# A Nanobody Against a WYL Domain-Containing Protein

The surface covered by this nanobody, on a WYL domain-containing protein from Alphaproteobacteria, consisted of strands bordered by loops. The strands offered leucine, tryptophan and cysteine for packing, alongside charged residues that included a pair of arginines. The loops were largely polar.

Target sequence: MPSVTFEAFRQAIVSKKQIVCTYHGLIREVCPHTLGYNQAGGEQALVFQFAGQSSKGLPPGGEWRCLDLSQVNSVSARDGQWHTAPNHSLPQTCVARVTAEVSH

Starting nanobody: QVKLEESGGGSVQTGGSLRLTCAASGRTLSFNAMGWFRQAPGKEREFVSGINLKDGSTGYADSVKGRFTISRDNAKNTVDLQMNSLKPEDTAIYYCAAGNGYFGNWDEDEFHYWGQGTQVTVSS

In silico complex, binder last:
């Protein structure tokens, strides 16, 4: 059974919504792009973080993150501008078995 | 769980070489990247080098490019850091870390698992 967090990310991908969550103790504002499982069967998401916190500061315009969903807390979805980056078309190594991916 | 154990630290003179090894055990397929960070006394921990375990791509801090080489051994679940032309400013505790790097993002935020560290001391 997928976790509540996994399903929330799946719904956000389908509806192209932003996610606000806590990851590694820091508040993240992200646009989820790819959802699925790693090779160990753990729930993973490739997201674009456009705002919120990071330990070393978020680069202007945002940064890609590969989230282990078991370490994601306090998930909420919201409407907002969709954020992405020019290199999103490169092969990704975050999610081994893709179950959902944002449409263009 | 995931366990990371560093080895190979020690003392060398300026210009010397050391090879650090990090051995991973446990749920090693739960992460896609390994790397090295270091912390000198009174300073923030900083990225040194990383490798994506799925595609083999590597990254280096500017301060170590050309002197340090990261490599992996798939069969042993180890990552090595070959450190050549060592300088006194390379003196630090070196930490192995594992997590989920992507597009060459070696931000400390991406690393979930950490070793206990190994001391490297470079004397003049």
């Amino acid at each position: 059974m997928p976790s509540v967090t996994f399903e929330a990310f799946r719904q956000a991908i389908v509806s192209k919504k932003q996610i606000v969550c806590t990851y590694h103790g820091l508040i993240r504002e992200v646009c989820p792009h790819t959802l699925g499982y790693n090779q160990a069967g753990g729930e993973q998401a490739l997201v674009f973080q456009f705002a919120g916190q990071s330990s070393k500061g978020l680069p202007p315009g945002g940064e890609w993150r590969c989230l282990d969903l078991s370490q994601v807390n306090s998930v909420s979805a919201r409407d907002g501008q969709w954020h992405t980056a020019p290199n999103h078309s490169l092969p990704q190594t975050c999610v081994a078995r893709v179950t959902a991916e944002v449409s263009h | 769980q995931v366990k990371l154990e560093e080895s190979g630290g020690g003392s060398v003179q300026t210009g010397g070489s050391l090879r650090l090894t990090c051995a991973a055990s446990g749920r090693t397929l739960s992460f896609n990247a390994m790397g090295w960070f270091r912390q000198a006394p009174g300073k923030e921990r900083e990225f040194v080098s990383g490798i994506n375990l799925k595609d083999g791509s590597t990254g280096y801090a500017d301060s170590v490019k050309g002197r340090f080489t990261i490599s992996r051994d798939n069969a042993k679940n180890t990552v090595d850091l070959q450190m050549n032309s060592l300088k006194p400013e390379d003196t630090a505790i070196y930490y192995c870390a594992a997590g989920n790097g992507y597009f060459g993002n070696w931000d400390e935020d991406e690393f979930h698992y950490w070793g206990q560290g190994t001391q490297v001391t470079v004397s003049s």

All structures and binding effects here were computed, not measured, and may be mistaken. Numbering runs sequentially along each chain rather than by an antibody scheme. Each mutant was made from the current lead, initially the starting nanobody, and its mutations were kept only if it became the new lead.

## Mutant 1

Leu29 to Phe, Phe103 to Ser and Glu110 to Gln came together. Leu29 had rested on target Gln39 and Ala40, and Phe103 on target Trp64, Asn87 and Leu90. Glu110 had formed a salt bridge with target Arg65 and a hydrogen bond to the Cys66 backbone.

The takeaway was that predicted binding deteriorated. No reliable pose emerged. Losing the charge beside Arg65 may have contributed, but no mutation was isolated.

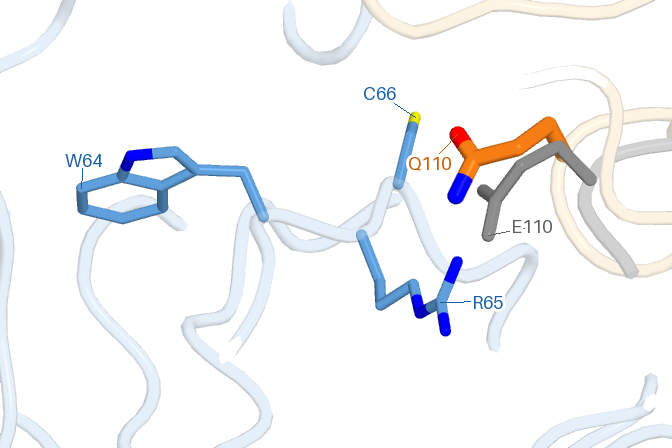
Glu110 to Gln near target Trp64, Arg65 and Cys66, with the old side chain gray, the new one orange and target residues blue. In every panel, a dashed line is a polar contact in that particular model; the text counts only contacts that most of the models share.

## Mutant 2

Ser30 to Ile accompanied Asn105 to Ser and Asp109 to Gln. Ser30 had grazed target Asn38 and Ala40, while Asn105 had contacted target Glu63 and Trp64. Asp109 had paired with target Arg28 and engaged His24, Ser54 and Ser55.

Bearing these substitutions, the binder was predicted to bind less strongly. Its placement was uncertain, and neutralizing Asp109 was one plausible cause.

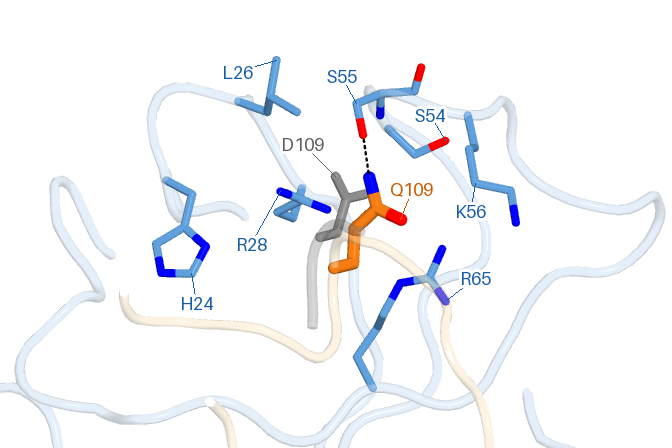
Asp109 to Gln near target His24, Arg28, Ser54 and Ser55.

## Mutant 3

Leu29 to Gly removed the CDR1 side chain that had lain against target Gln39 and Ala40.

This variant showed a predicted affinity gain and became the current lead. Gly29 made a backbone-to-backbone hydrogen bond with target Ala40. Glycine's small size and flexibility probably let the main chains approach each other.

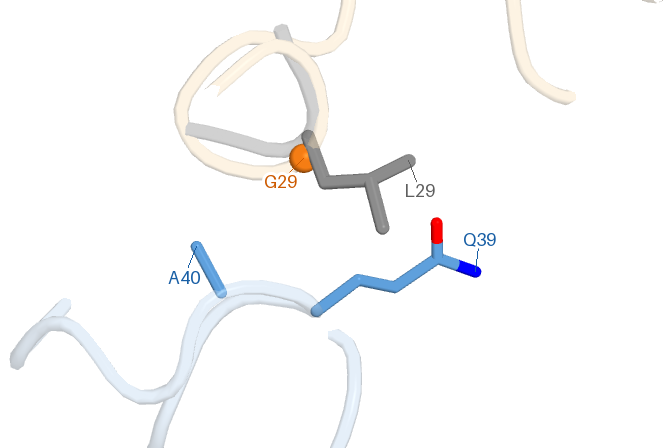
Leu29 to Gly beside target Gln39 and Ala40.

## Mutant 4

Asp109 to Arg reversed a charge in CDR3. The aspartate had formed a salt bridge with target Arg28, hydrogen-bonded to Ser55 and contacted His24 and Ser54.

The takeaway for this mutation: predicted binding deteriorated sharply. The complex could not be modelled with confidence. A long, positive side chain probably fitted poorly beside the serines and repelled target Arg28.

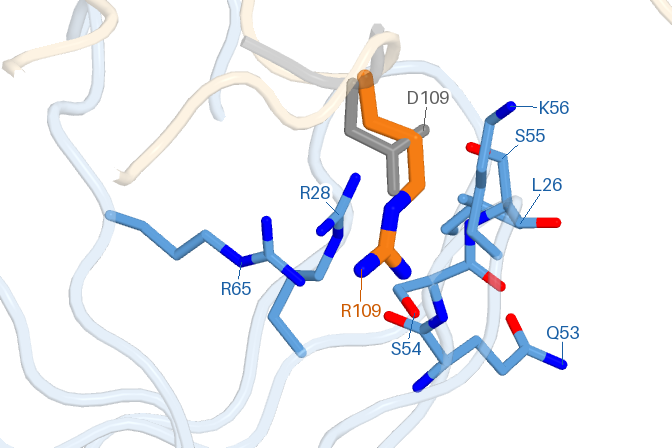
Asp109 to Arg, laid onto the earlier pose, near target Arg28, Ser55 and Arg65.

## Mutant 5

Asp55 to Thr in CDR2 was paired with Tyr102 to Val in CDR3. Asp55 had leaned on target Thr93, and Tyr102 on target Leu46, Trp64, Gln92 and Cys94.

With both substitutions, the binder was expected to bind about as strongly, and the lead stood. Thr55 only brushed target Thr93, while Val102 sat against target Leu46, Trp64, Arg65 and Cys66. Contacts elsewhere came and went, and the aromatic ring appeared dispensable.

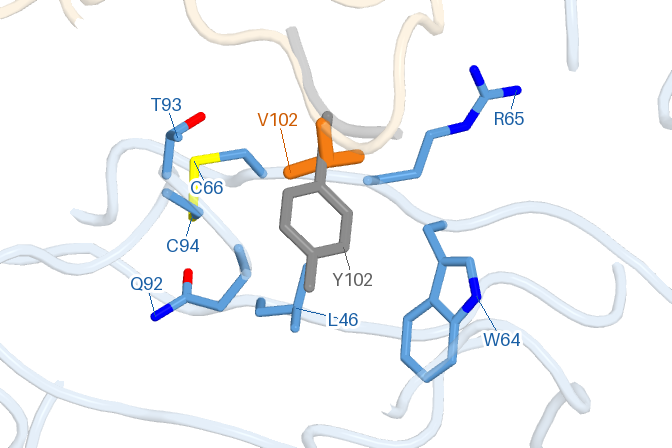
Tyr102 to Val among target Leu46, Trp64, Arg65 and Cys66.

## Mutant 6

Asn100 to Ser, Phe111 to Gln and His112 to Tyr all altered CDR3. Asn100 had rested on target Cys66, and Phe111 had skimmed target His24. His112 had hydrogen-bonded to that histidine and touched target Gln71.

The variant showed a large predicted affinity loss. With no dependable pose, disruption around target His24 or Cys66 remained only a possible explanation.

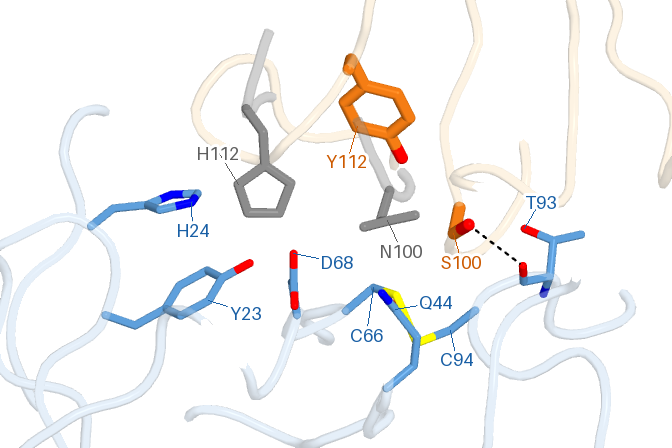
Asn100 to Ser and His112 to Tyr near target Tyr23, His24 and Cys66.

## Mutant 7

Lys54 to Val came with Tyr102 to Thr. Lys54, in CDR2, had hydrogen-bonded to target Gln39 and lain against Thr93. Tyr102 had contacted target Leu46, Trp64, Gln92 and Cys94.

Here the takeaway was improved predicted binding, and both mutations entered the current lead. Val54 kept the Thr93 contact. Thr102 packed where valine had in mutant 5 and also hydrogen-bonded to the target's Trp64 backbone. Its hydroxyl may have helped, although Val54 or shifted contacts elsewhere could also have been responsible.

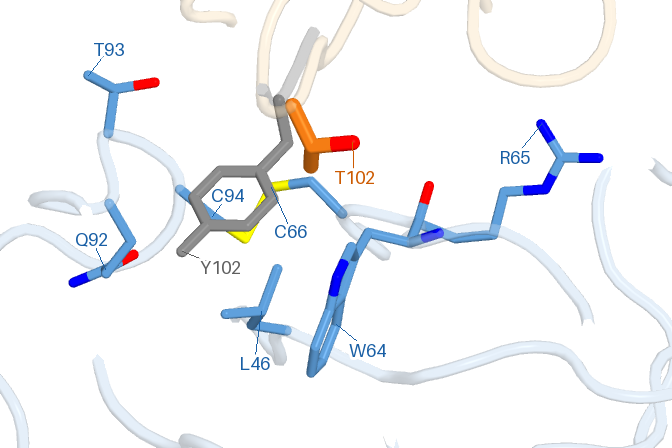
Tyr102 to Thr among target Leu46, Trp64, Arg65 and Cys66.

## Mutant 8

Asp107 to Asn neutralized a CDR3 residue that had formed a salt bridge with target Arg65 and a hydrogen bond with Ser54.

Carrying this substitution, the binder had roughly unchanged predicted strength, so the lead stayed. Asn107 made only glancing contact with those partners, and binder Thr102 lost its bond to target Trp64. The charge seemed expendable, perhaps because binder Glu110 also paired with Arg65.

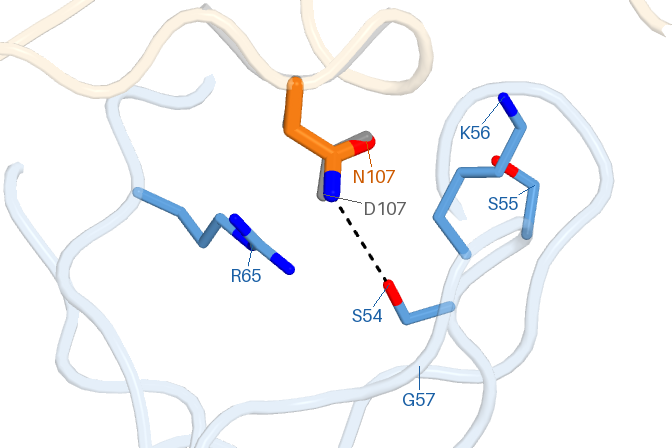
Asp107 to Asn near target Ser54 and Arg65.

## Mutant 9

Phe103 to His replaced a CDR3 ring that had nestled against target Leu46, Trp64, Leu90 and Gln92.

The result was a predicted affinity gain and a new lead. His103 only skimmed the target loop from Leu90 to Thr93, and binder Thr102 lost contact with target Leu46. This thinner packing did not explain the gain.

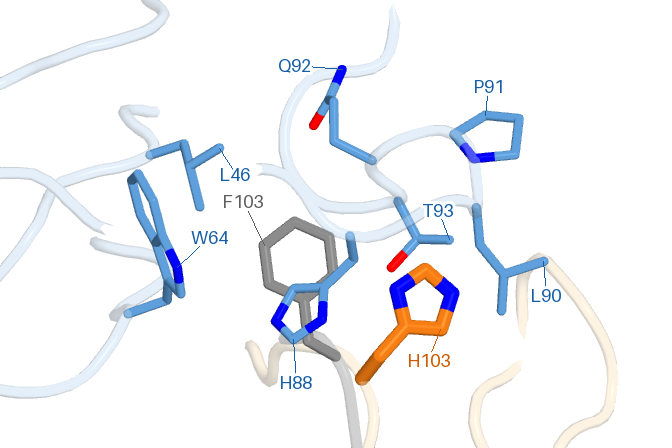
Phe103 to His near target Leu46, Trp64, Leu90 and Gln92.

## Mutant 10

Phe31 to Ile, Asp107 to Asn and Glu110 to Asp were combined. Phe31, in CDR1, had lacked a steady partner. Asp107 had formed a salt bridge with target Arg65, and Glu110 with both Arg28 and Arg65.

The takeaway for this set: predicted binding improved, and all three were carried forward. Ile31 still lacked a steady contact, Asn107 hydrogen-bonded to target Glu63, and Asp110 held target Arg65. Binder Asp109 regained target Arg28 and binder Glu108 met target Lys56, while binder Gly29 and Asn105 lost contacts. The acidic stretch of CDR3 may have settled more favorably.

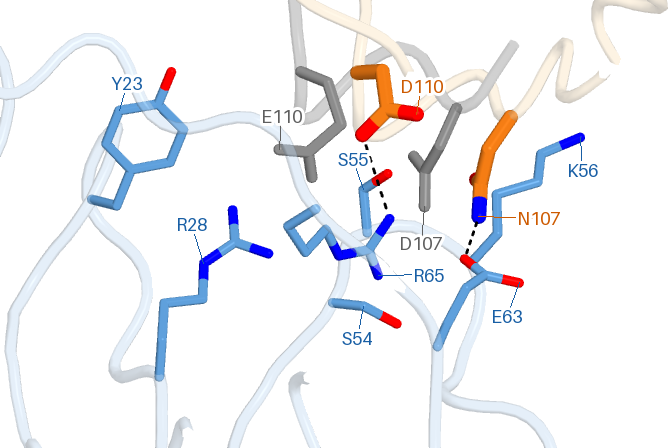
Glu110 to Asp and Asp107 to Asn near target Arg28, Glu63 and Arg65.

## Mutant 11

Gly101 to Ile added bulk at a CDR3 position that had lightly touched target Cys66 and Thr93.

Bearing isoleucine, the binder was predicted to bind more strongly and became the current lead. Ile101 merely grazed Cys66, while the binder's framework Gln1 gained a hydrogen bond to target Gln71. Local packing explained little, though the branched side chain may have stiffened the loop.

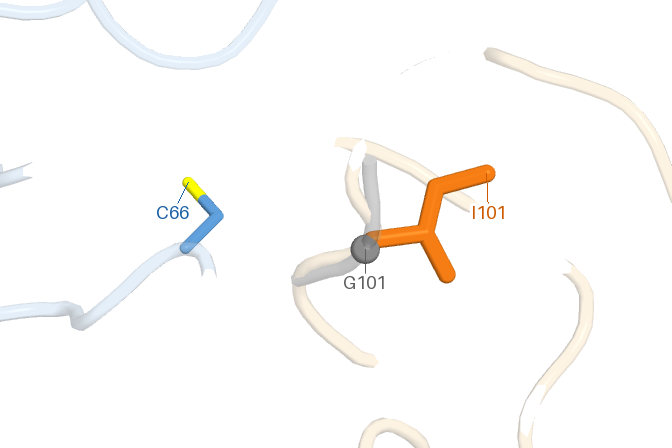
Gly101 to Ile beside target Cys66.

## Mutant 12

Asn32 to Arg joined Asn100 to Pro and Tyr113 to Ser. Asn32, in CDR1, had hydrogen-bonded to the target's Thr93 backbone. Asn100 had rested on target Cys66, and Tyr113 had brushed target His24 and Gln71.

This variant suffered a steep loss of predicted affinity. No trustworthy pose was found. Arginine's bulk or proline's backbone constraint could each have disturbed the fit.

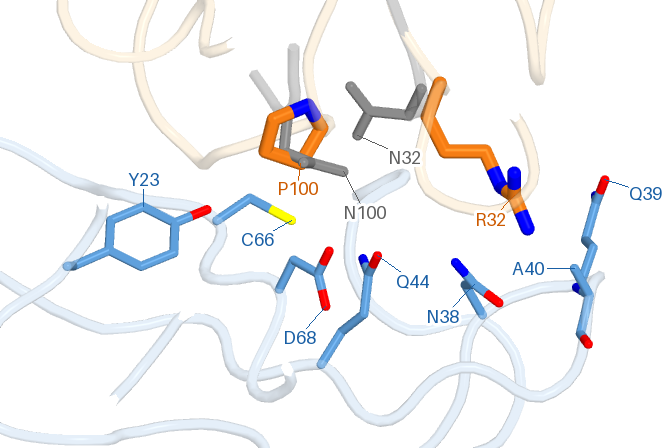
Asn100 to Pro and Asn32 to Arg, laid onto the earlier pose, near target Gln39, Gln44 and Cys66.

## Mutant 13

Val54 to Ile was paired with Asp109 to Gly. Val54 had touched target Thr93, while Asp109 had bridged target Arg28 and Arg65 and hydrogen-bonded to Ser55.

The takeaway was far poorer predicted binding. The pose was unresolved. Removing the carboxylate seemed the likelier cause, given the other mutants at 109, although Ile54 could not be excluded.

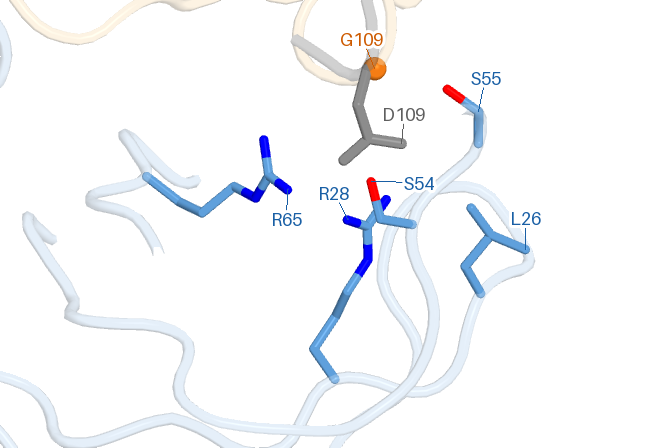
Asp109 to Gly, laid onto the earlier pose, near target Arg28, Ser55 and Arg65.

## Mutant 14

Asn100 to Ser, now alone, shortened the side chain lying against target Cys66.

With serine, the binder was expected to bind less strongly. Ser100 kept that contact and hydrogen-bonded to target Gln44. CDR1 rearranged its hydrogen bonds, and binder Gln1 and Asn107 lost theirs to target Gln71 and Glu63, respectively. These mixed changes gave no clear explanation.

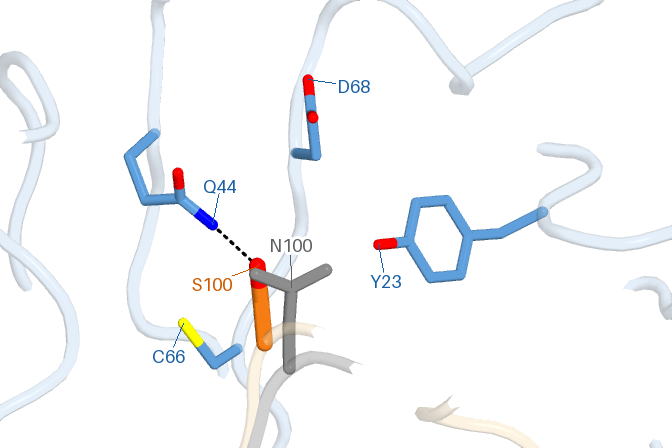
Asn100 to Ser near target Gln44, Cys66 and Asp68.

## Mutant 15

Asp110 to Glu restored the original, longer acid where aspartate had paired with target Arg65.

The reversion gave a predicted affinity loss. Glu110 kept the salt bridge and lay along Arg65. Binder Asn105 gained a bond to target Glu63, while binder Gln1 lost its bond to target Gln71. Since charge was unchanged, the shorter reach of aspartate probably positioned CDR3 better.

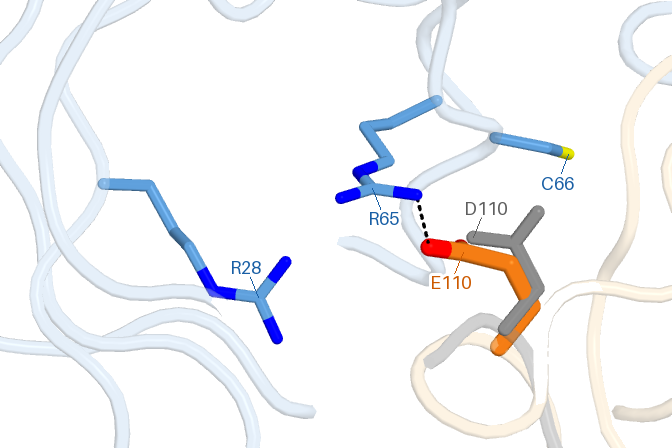
Asp110 to Glu near target Arg28, Arg65 and Cys66.

## Mutant 16

Asn32 to Tyr, Glu108 to Asp and Asp109 to Ser came together. Asn32 had bonded to the target's Thr93 backbone, Glu108 had paired with target Lys56, and Asp109 had engaged target Arg28, Ser54, Ser55 and Arg65.

The takeaway here: predicted binding deteriorated greatly. The binder could not be placed reliably. Losing the charge at 109 was again a plausible cause, though not isolated.

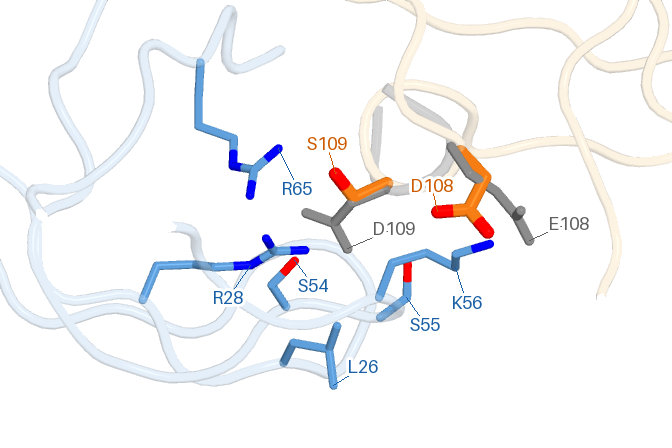
Asp109 to Ser and Glu108 to Asp, laid onto the earlier pose, near target Arg28, Lys56 and Arg65.

## Mutant 17

Asn100 to His put a ring where the amide side chain had met target Cys66.

Bearing histidine, the binder was predicted to bind far less strongly. His100 pressed against target Cys66 and Asp68, while binder Gln1 and Gly29 lost hydrogen bonds to target Gln71 and Asn38, respectively. Because the smaller serine also fared worse, this site probably suited asparagine's particular size and polarity.

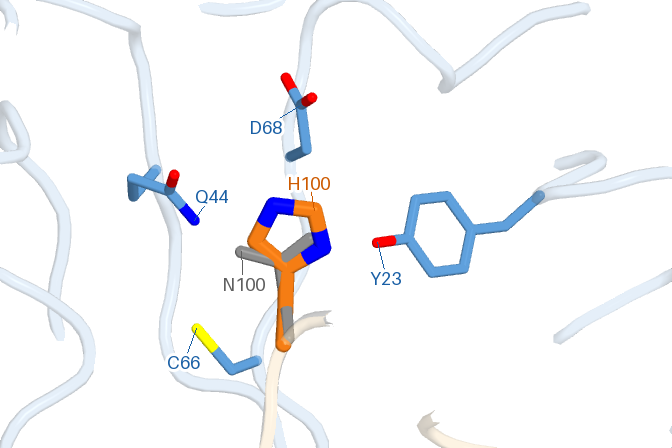
Asn100 to His near target Gln44, Cys66 and Asp68.

## What the target favored

Mutant 11 was the best design, with far better predicted binding than the start. It carried Leu29 to Gly, Phe31 to Ile, Lys54 to Val, Gly101 to Ile, Tyr102 to Thr, Phe103 to His, Asp107 to Asn and Glu110 to Asp.

Final nanobody: QVKLEESGGGSVQTGGSLRLTCAASGRTGSINAMGWFRQAPGKEREFVSGINLVDGSTGYADSVKGRFTISRDNAKNTVDLQMNSLKPEDTAIYYCAAGNITHGNWNEDDFHYWGQGTQVTVSS

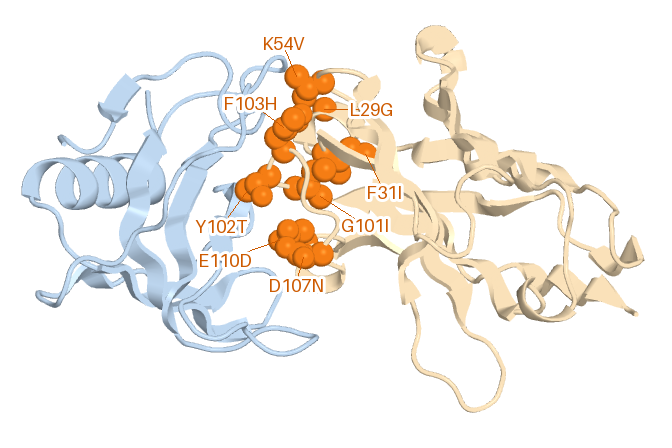
The final complex, with the target pale blue, the binder pale orange and side chains that differ from the start as orange spheres.

The predictions favored an acidic CDR3 stretch facing the target's basic residues: Asp109 against Arg28, Arg65 and the Ser55 loop, the short Asp110 against Arg65, and Glu108 beside Lys56. Binder position 107 needed no charge.

Near target Trp64 and Cys66, they favored Asn100, Ile101 and a compact Thr102, followed by histidine rather than phenylalanine at 103. Glycine suited binder position 29, where the backbone made the contact. Binder Asn32, Asn52, Val54 and Asp55 surrounded target Thr93, and binder His112 met target His24, although none of these was tested alone.

The predictions argued against serine or histidine at 100, a longer acid at 110 and, most consistently, replacing Asp109, since every mutant lacking it was modelled as a weaker binder.